# Side-chain edits to a nanobody against an FHA domain-containing protein

Target, an FHA domain-containing protein from Hyphomicrobiales (possibly one domain of it): MLPHVTLTLARGPDFPDGSVDRGYEIDAPLDADGQLDPALWLEQRVHCRVRRFWLGEPNRDGRLVHRQGGFGGGTWLIDYDDRTTDDDEPGYRLGSHRFIKGEYVSIRDDDTMRTFRVSHVRRS

Starting binder, a 116-residue nanobody (VHH): QLQLVESGGGLVQAGGSMRLSCAASGSISGYIYGWHRQAPGKQRELVAAIYGSAALYDDSVKGRFTISRDNTKNTVYLQMNSLKVEDTAVYYCARLSRSDEGYAYWGQGTQVTVSS

This is the structural model for those sequences.
Amino acid sequence: MLPHVTLTLARGPDFPDGSVDRGYEIDAPLDADGQLDPALWLEQRVHCRVRRFWLGEPNRDGRLVHRQGGFGGGTWLIDYDDRTTDDDEPGYRLGSHRFIKGEYVSIRDDDTMRTFRVSHVRRS
Amino acid sequence: QLQLVESGGGLVQAGGSMRLSCAASGSISGYIYGWHRQAPGKQRELVAAIYGSAALYDDSVKGRFTISRDNTKNTVYLQMNSLKVEDTAVYYCARLSRSDEGYAYWGQGTQVTVSS
């Protein structure tokens, strides 16, 4: 069973107090250190689901995918279900962070790099 | 248009070894490649997959089969050791989707027959 991670928007210029109504729910292929693991992803990739929730916008659902290239460790992206086949561009990319409650993760969400707090990690 | 061409199949005695090759018409770097097999009357099943340095194996072949690749030759390999009669099948090379296990580009298949 993949860990279920909740990310909520951290404080920033556009949202000085952050937001619990803006973020991501991710079924994530995490190693013991809370980092995304491409080998676990290869095994479980159809189960690596993502939901983006953003107050005032419809939810978007997709999958977490790994892409090798350019950088030795590769890039983690969100492949939304409503994306066309010619949208191989990394529009929503996760940074290199630990998914441990209280830590921070950066995601490029539409042209903007935003910081999210890991609010919850459920491992069952 | 991606084309995948398997080679190396044939007849082998049980306990023997065989190496399959899959030549791709384009770069294989950064994609998931796999070997599937289909025995008569059975569903096609994943045997092994490779992605970067990561590999995945069906339990029935762990320790006996090794998937590998050579990015400079755009070729994926399946080394099969300690072959059993139940390994008899048509083996297919495929490029697999990152998002959907069912979506793939397939080769034509190569027959592997293991005699007792």

The target site combines a helical face (Ala39, Trp41, Leu42, Glu43, Arg45, Val46), strand residues (Arg63, Val65, His66, Arg67, Asp79) and the loop residue Gln68. The starting binder meets it with Ile32 of CDR1; Tyr51, Ala54 and Leu56 of CDR2; and Ser97, Arg98, Ser99 and Glu101 of CDR3. Numbering is sequential along each chain and follows no antibody scheme.

All structures and binding changes described here are computed, not measured. Each round modifies the template, the best design up to that point.

## Round 1: Y51E

With Y51E in place, the binder is predicted to bind far worse, and the template stays unchanged. Binder Tyr51 lies against target Trp41, Leu42, His66 and Gln68, hydrogen-bonding to His66 and to the backbones of His66 and Gln68. The variant cannot be placed reliably. A smaller, charged glutamate probably cannot replace a ring that offers both a broad nonpolar face and a hydroxyl.

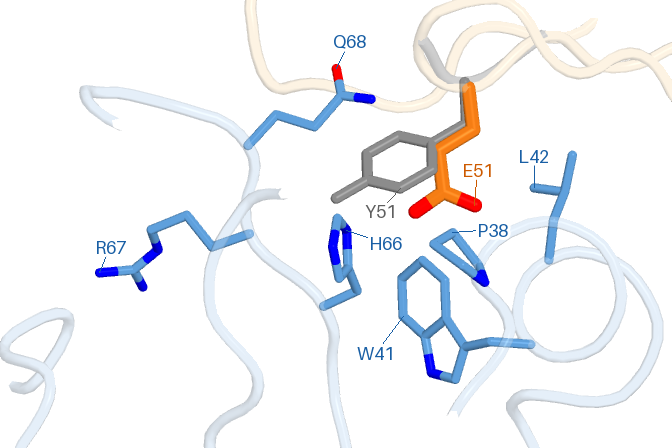
Y51E overlaid on the template's pose, with the old side chain gray, the new one orange, and target residues including Trp41, Leu42 and His66 blue. Throughout, dashed lines are the polar contacts of just the one model drawn; a bond that most other predictions lack is treated as absent in the text.

## Round 2: E101D

Set against the template, E101D shows about the same predicted binding and is not kept. Binder Glu101 forms a salt bridge with target Arg45 and rests on Val46, whereas the shorter aspartate only grazes Val46. The salt bridge therefore appears to contribute little.

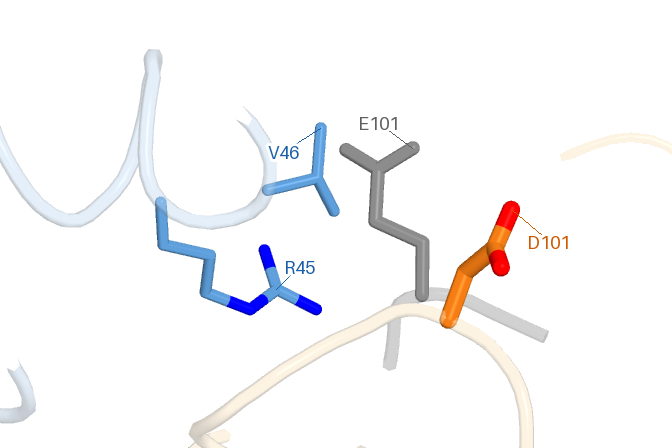
E101D beside target Arg45 and Val46.

## Round 3: A55T

The A55T variant is a stronger binder in the prediction and becomes the template. At this CDR2 position, alanine and threonine both make only marginal contact with target Leu42, so the contacts do not explain the gain.

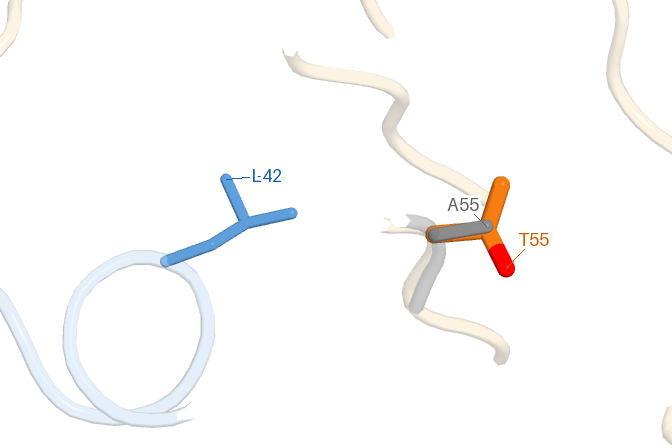
A55T beside target Leu42.

## Round 4: L96Q

L96Q sends predicted binding sharply down and is discarded. Binder Leu96, in CDR3, only brushes target Arg45, yet the glutamine variant has no dependable pose. The leucine may support the loop's shape through nonpolar packing within the binder.

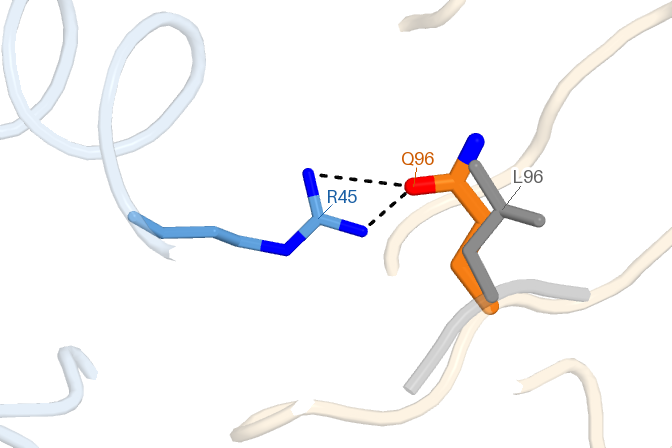
L96Q beside target Arg45.

## Round 5: Y51R/L56T

With Y51R/L56T, the binder is expected to bind far worse, and neither edit is kept. In the template, Tyr51 sits against target Trp41, Leu42, His66 and Gln68, and binder Leu56 against target Glu43. The variant's placement is uncertain. Loss of the aromatic ring is a plausible cause, but the two effects cannot be separated.

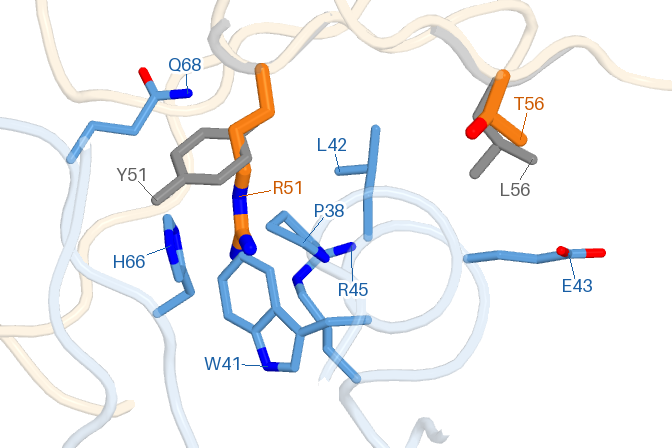
Y51R/L56T overlaid on the template's pose, near target Trp41, Leu42, Glu43 and His66.

## Round 6: L56V

Compared with the template, L56V has far inferior computed binding and is dropped. Binder Leu56 contacts target Glu43, while valine contacts both Leu42 and Glu43. These contacts do not account for the loss, although a shorter, β-branched side chain might fit CDR2 less well.

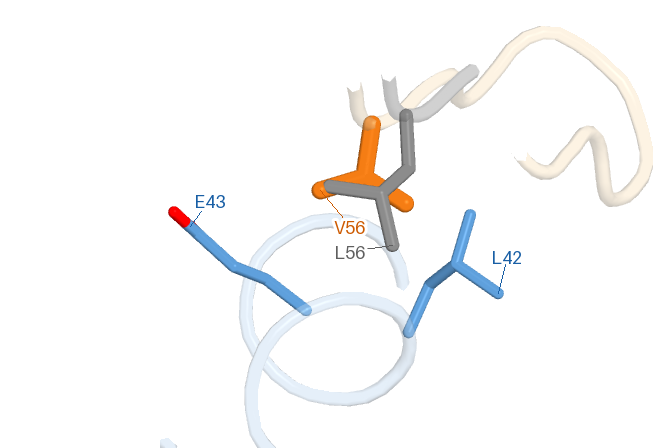
L56V beside target Leu42 and Glu43.

## Round 7: R98K

The R98K variant is modelled as a stronger binder, and the edit joins A55T in the template. Both side chains lie against target Trp41 and Val65, and the hydrogen bond to the His66 backbone persists. The contacts thus leave the gain unexplained. Lysine's smaller charged group may be easier to accommodate near the positive target Arg67.

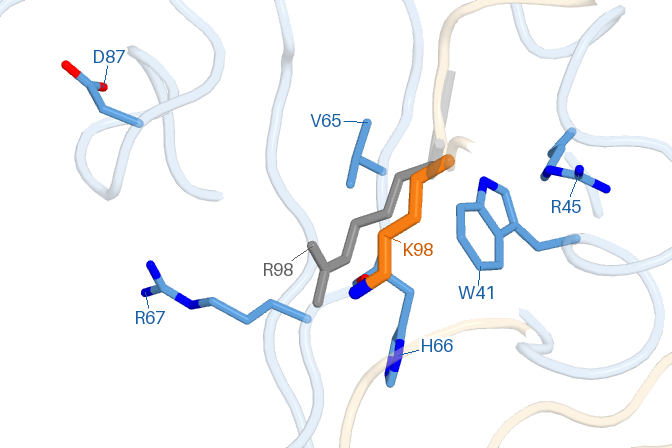
R98K with target Trp41, Val65, His66 and Arg67.

## Round 8: K98Y/S99T

K98Y/S99T lowers predicted binding, and the pair is set aside. Binder Tyr98 retains target Trp41 and Val65 and adds Arg67, but loses lysine's hydrogen bond to the His66 backbone. Binder Thr99 trades serine's hydrogen bond to target Asp79 for packing against Arg63 and Asp79 and a bond from its own backbone to Arg63. This round alone cannot assign the loss to either edit.

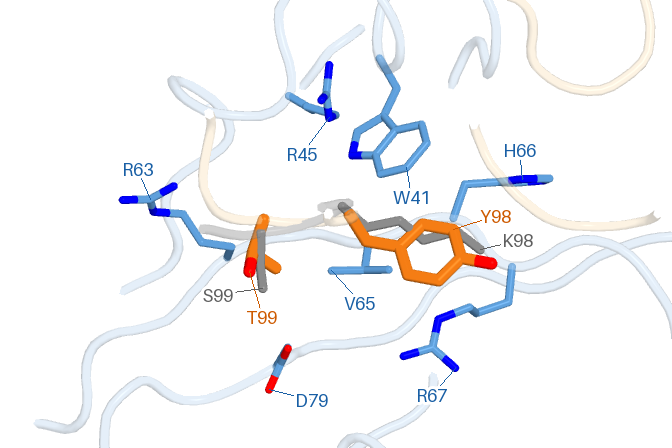
K98Y/S99T with target Trp41, Arg63, Val65, Arg67 and Asp79.

## Round 9: Y51W/A54W

With Y51W/A54W in place, the binder is predicted to bind far worse, so the template stands. Binder Tyr51 normally occupies the surface around target Trp41 and His66, and binder Ala54 meets target Ala39. No reliable pose emerges for the variant. Two bulky indoles may crowd CDR2, though neither is tested alone.

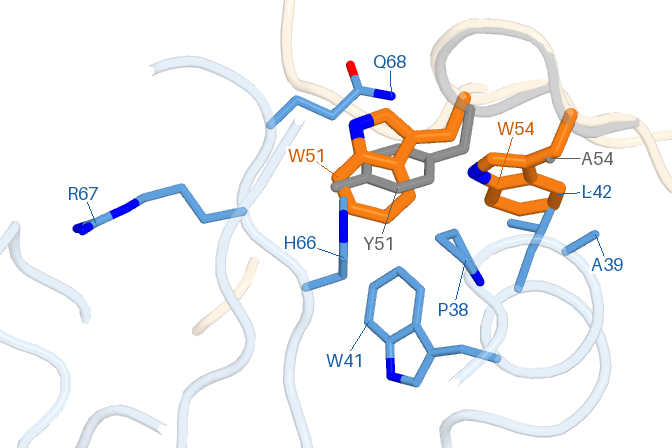
Y51W/A54W overlaid on the template's pose, near target Ala39, Trp41, Leu42 and His66.

## Round 10: Y51L

Set against the template, Y51L is far inferior in predicted binding and is not kept. The variant cannot be positioned with confidence, so its contacts are unknown. Leucine lacks the flat ring and hydroxyl that tyrosine presents around target Trp41 and His66, which suggests that hydrophobicity alone is insufficient here.

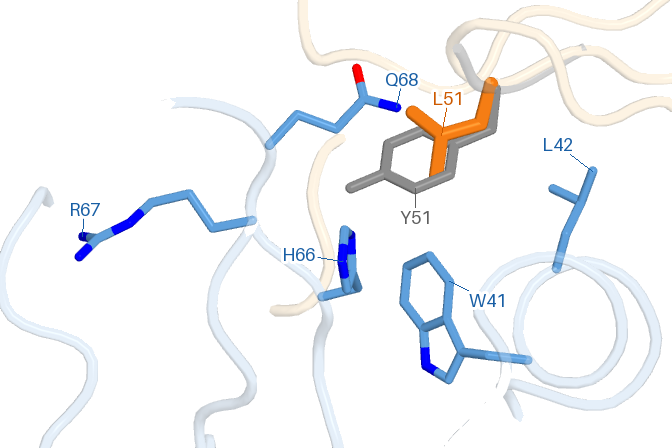
Y51L overlaid on the template's pose, near target Trp41, Leu42, His66 and Gln68.

## Round 11: G52H

The G52H variant is computed to be a much weaker binder and is discarded. Binder Gly52, in CDR2, scarcely reaches target Gln68. Histidine packs against Gln68 and hydrogen-bonds to it, but binder Tyr51 loses its own packing there. The new side chain may disturb the tyrosine, or the loop may need glycine's backbone freedom.

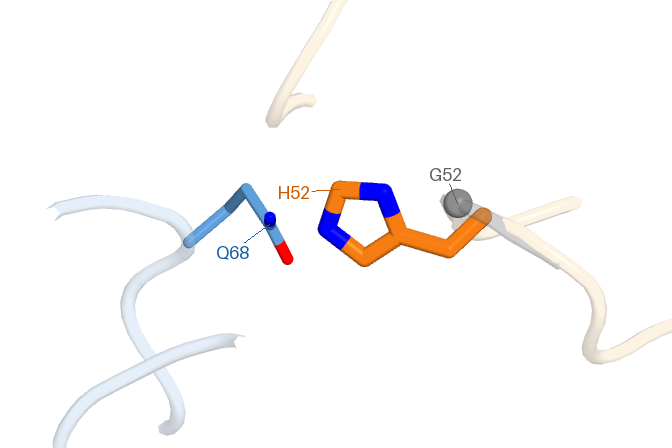
G52H beside target Gln68.

## Round 12: S99Y

S99Y brings modelled binding down and is not carried forward. The hydrogen bond from binder Ser99 to target Asp79 gives way to tyrosine packing against Arg63 and Val65. The added surface apparently does not compensate for losing contact with Asp79.

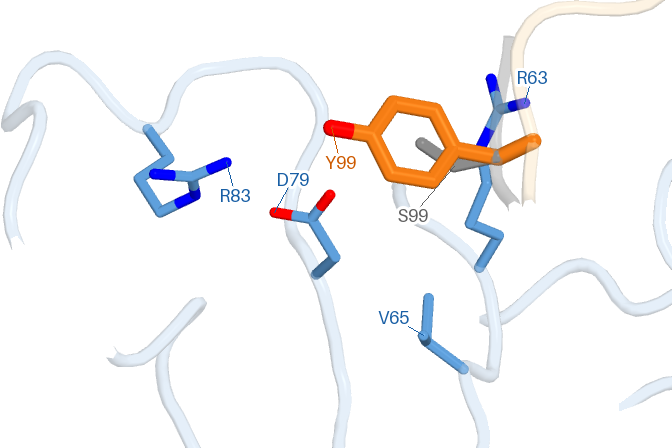
S99Y with target Arg63, Val65, Asp79 and Arg83.

## Round 13: S97K

With S97K, the binder is expected to bind about as well as before, and the template keeps serine. Either residue hydrogen-bonds to target Arg45 through the binder's backbone, which probably explains why the exchange matters little.

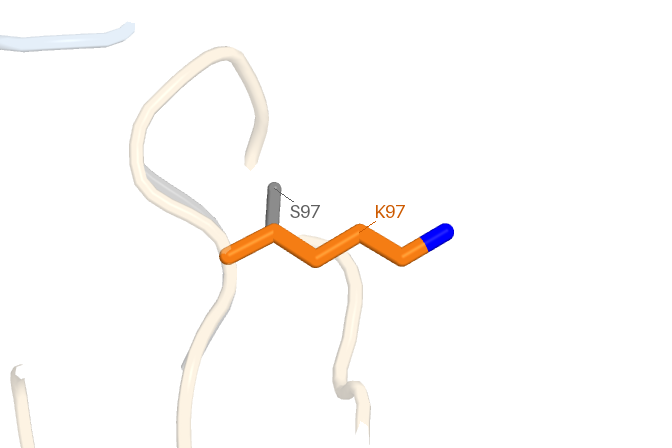
S97K, with no target residue close enough to be drawn.

## Round 14: K98Y

Compared with the template, K98Y alone has far inferior predicted binding and is dropped. Tyrosine contacts target Trp41 and Arg67 but gives up Val65 and the hydrogen bond to the His66 backbone. Arginine and lysine both make that bond, so a long, flexible donor seems to suit this position. The loss is milder in round 8, on the same template, suggesting that S99T partly offsets it.

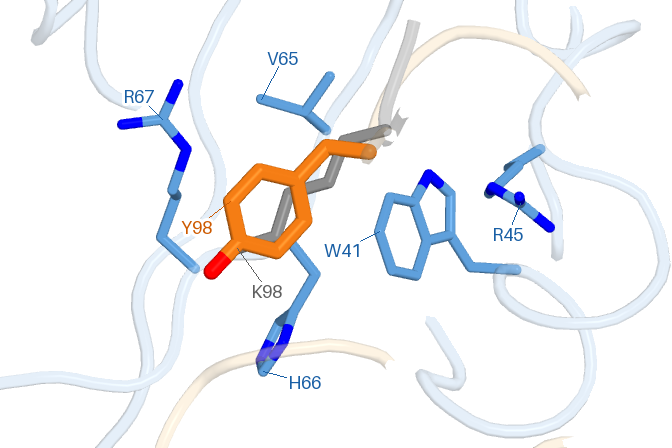
K98Y with target Trp41, Val65, His66 and Arg67.

## Round 15: A54I/S99T

The A54I/S99T variant is a stronger predicted binder, and both edits join A55T and R98K in the template. Binder Ala54 reaches only target Ala39, whereas isoleucine spans the nonpolar patch of Pro38, Ala39 and Leu42. Binder Thr99 again replaces the hydrogen bond to target Asp79 with packing against Arg63 and Asp79 and a backbone hydrogen bond to Arg63. Both changes could help, but neither is tested alone.

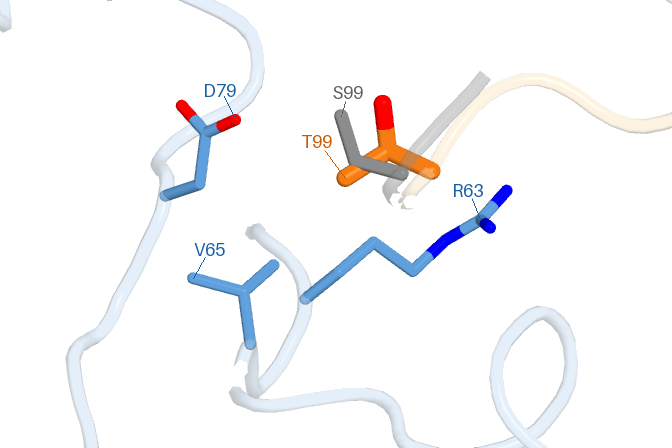
S99T with target Arg63, Val65 and Asp79.

## Round 16: Y51L/L96W

Y51L/L96W sends computed binding steeply down, and neither edit is kept. The pair replaces binder Tyr51, with its hydrogen bonds to target His66, and binder Leu96, which skims target Arg45. No trustworthy pose results. Round 10 suggests that Y51L could suffice for the loss, leaving the effect of L96W unknown.

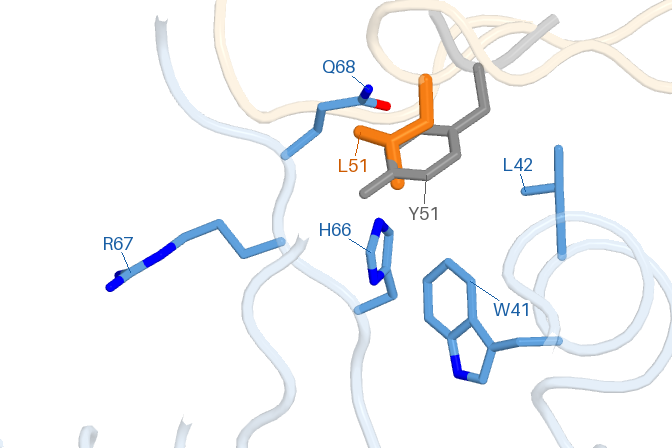
Y51L with target Trp41, Leu42, His66 and Gln68.

## Round 17: Y51L

With only Y51L on the updated template, the binder is again predicted to bind far worse, and tyrosine stays. This time the variant can be placed. Leucine still meets target Trp41 and Gln68 but loses Leu42 and all contact with His66, including the hydrogen bonds. This supports the inference that tyrosine's reach and polar tip both matter.

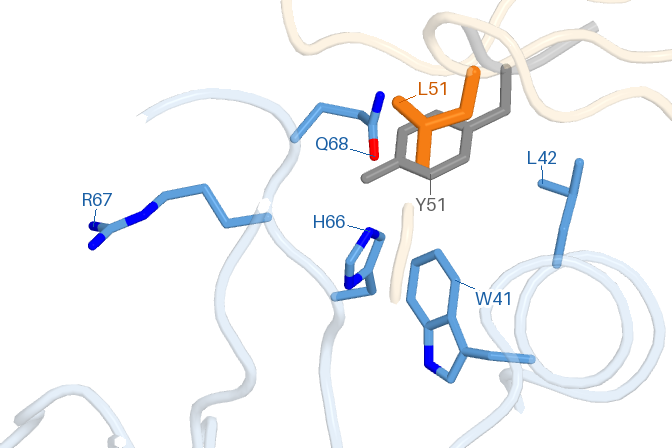
Y51L beside target Trp41, Leu42, His66 and Gln68.

## The design carrying A54I/A55T/R98K/S99T

The best design overall, predicted to bind far better than the starting nanobody: QLQLVESGGGLVQAGGSMRLSCAASGSISGYIYGWHRQAPGKQRELVAAIYGSITLYDDSVKGRFTISRDNTKNTVYLQMNSLKVEDTAVYYCARLSKTDEGYAYWGQGTQVTVSS

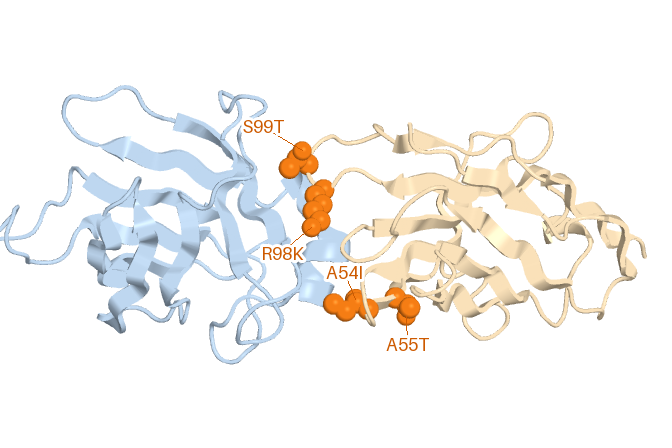
The whole final complex, with the target pale blue, the binder pale orange and the side chains that differ from the start as orange spheres.

The final interface is modelled with confidence, with binder Ile32, Tyr51 and Lys98 converging on target Trp41. The predictions most consistently favor tyrosine at binder position 51, where it combines aromatic packing with hydrogen bonds to target His66. At position 98 they favor a flexible donor that reaches the His66 backbone, with lysine ahead of arginine and far ahead of tyrosine. Ile32, which also contacts target Leu42 and Arg45, is never varied.

Around this core, the predictions favor binder Ile54 and Thr99 as a pair: a nonpolar side chain over target Pro38, Ala39 and Leu42, and a small polar one against target Arg63 and Asp79. They also favor binder Thr55, for no evident structural reason. Binder positions 97 and 101 each tolerate the one substitution tried.

The predictions argue against replacing binder Tyr51, putting tyrosine at 98 or 99, enlarging Gly52 to histidine, shortening Leu56 to valine, or exchanging Leu96 for glutamine. As G52H and L96Q illustrate, an added contact need not improve predicted binding, and a residue with almost no target contact is not necessarily free to change.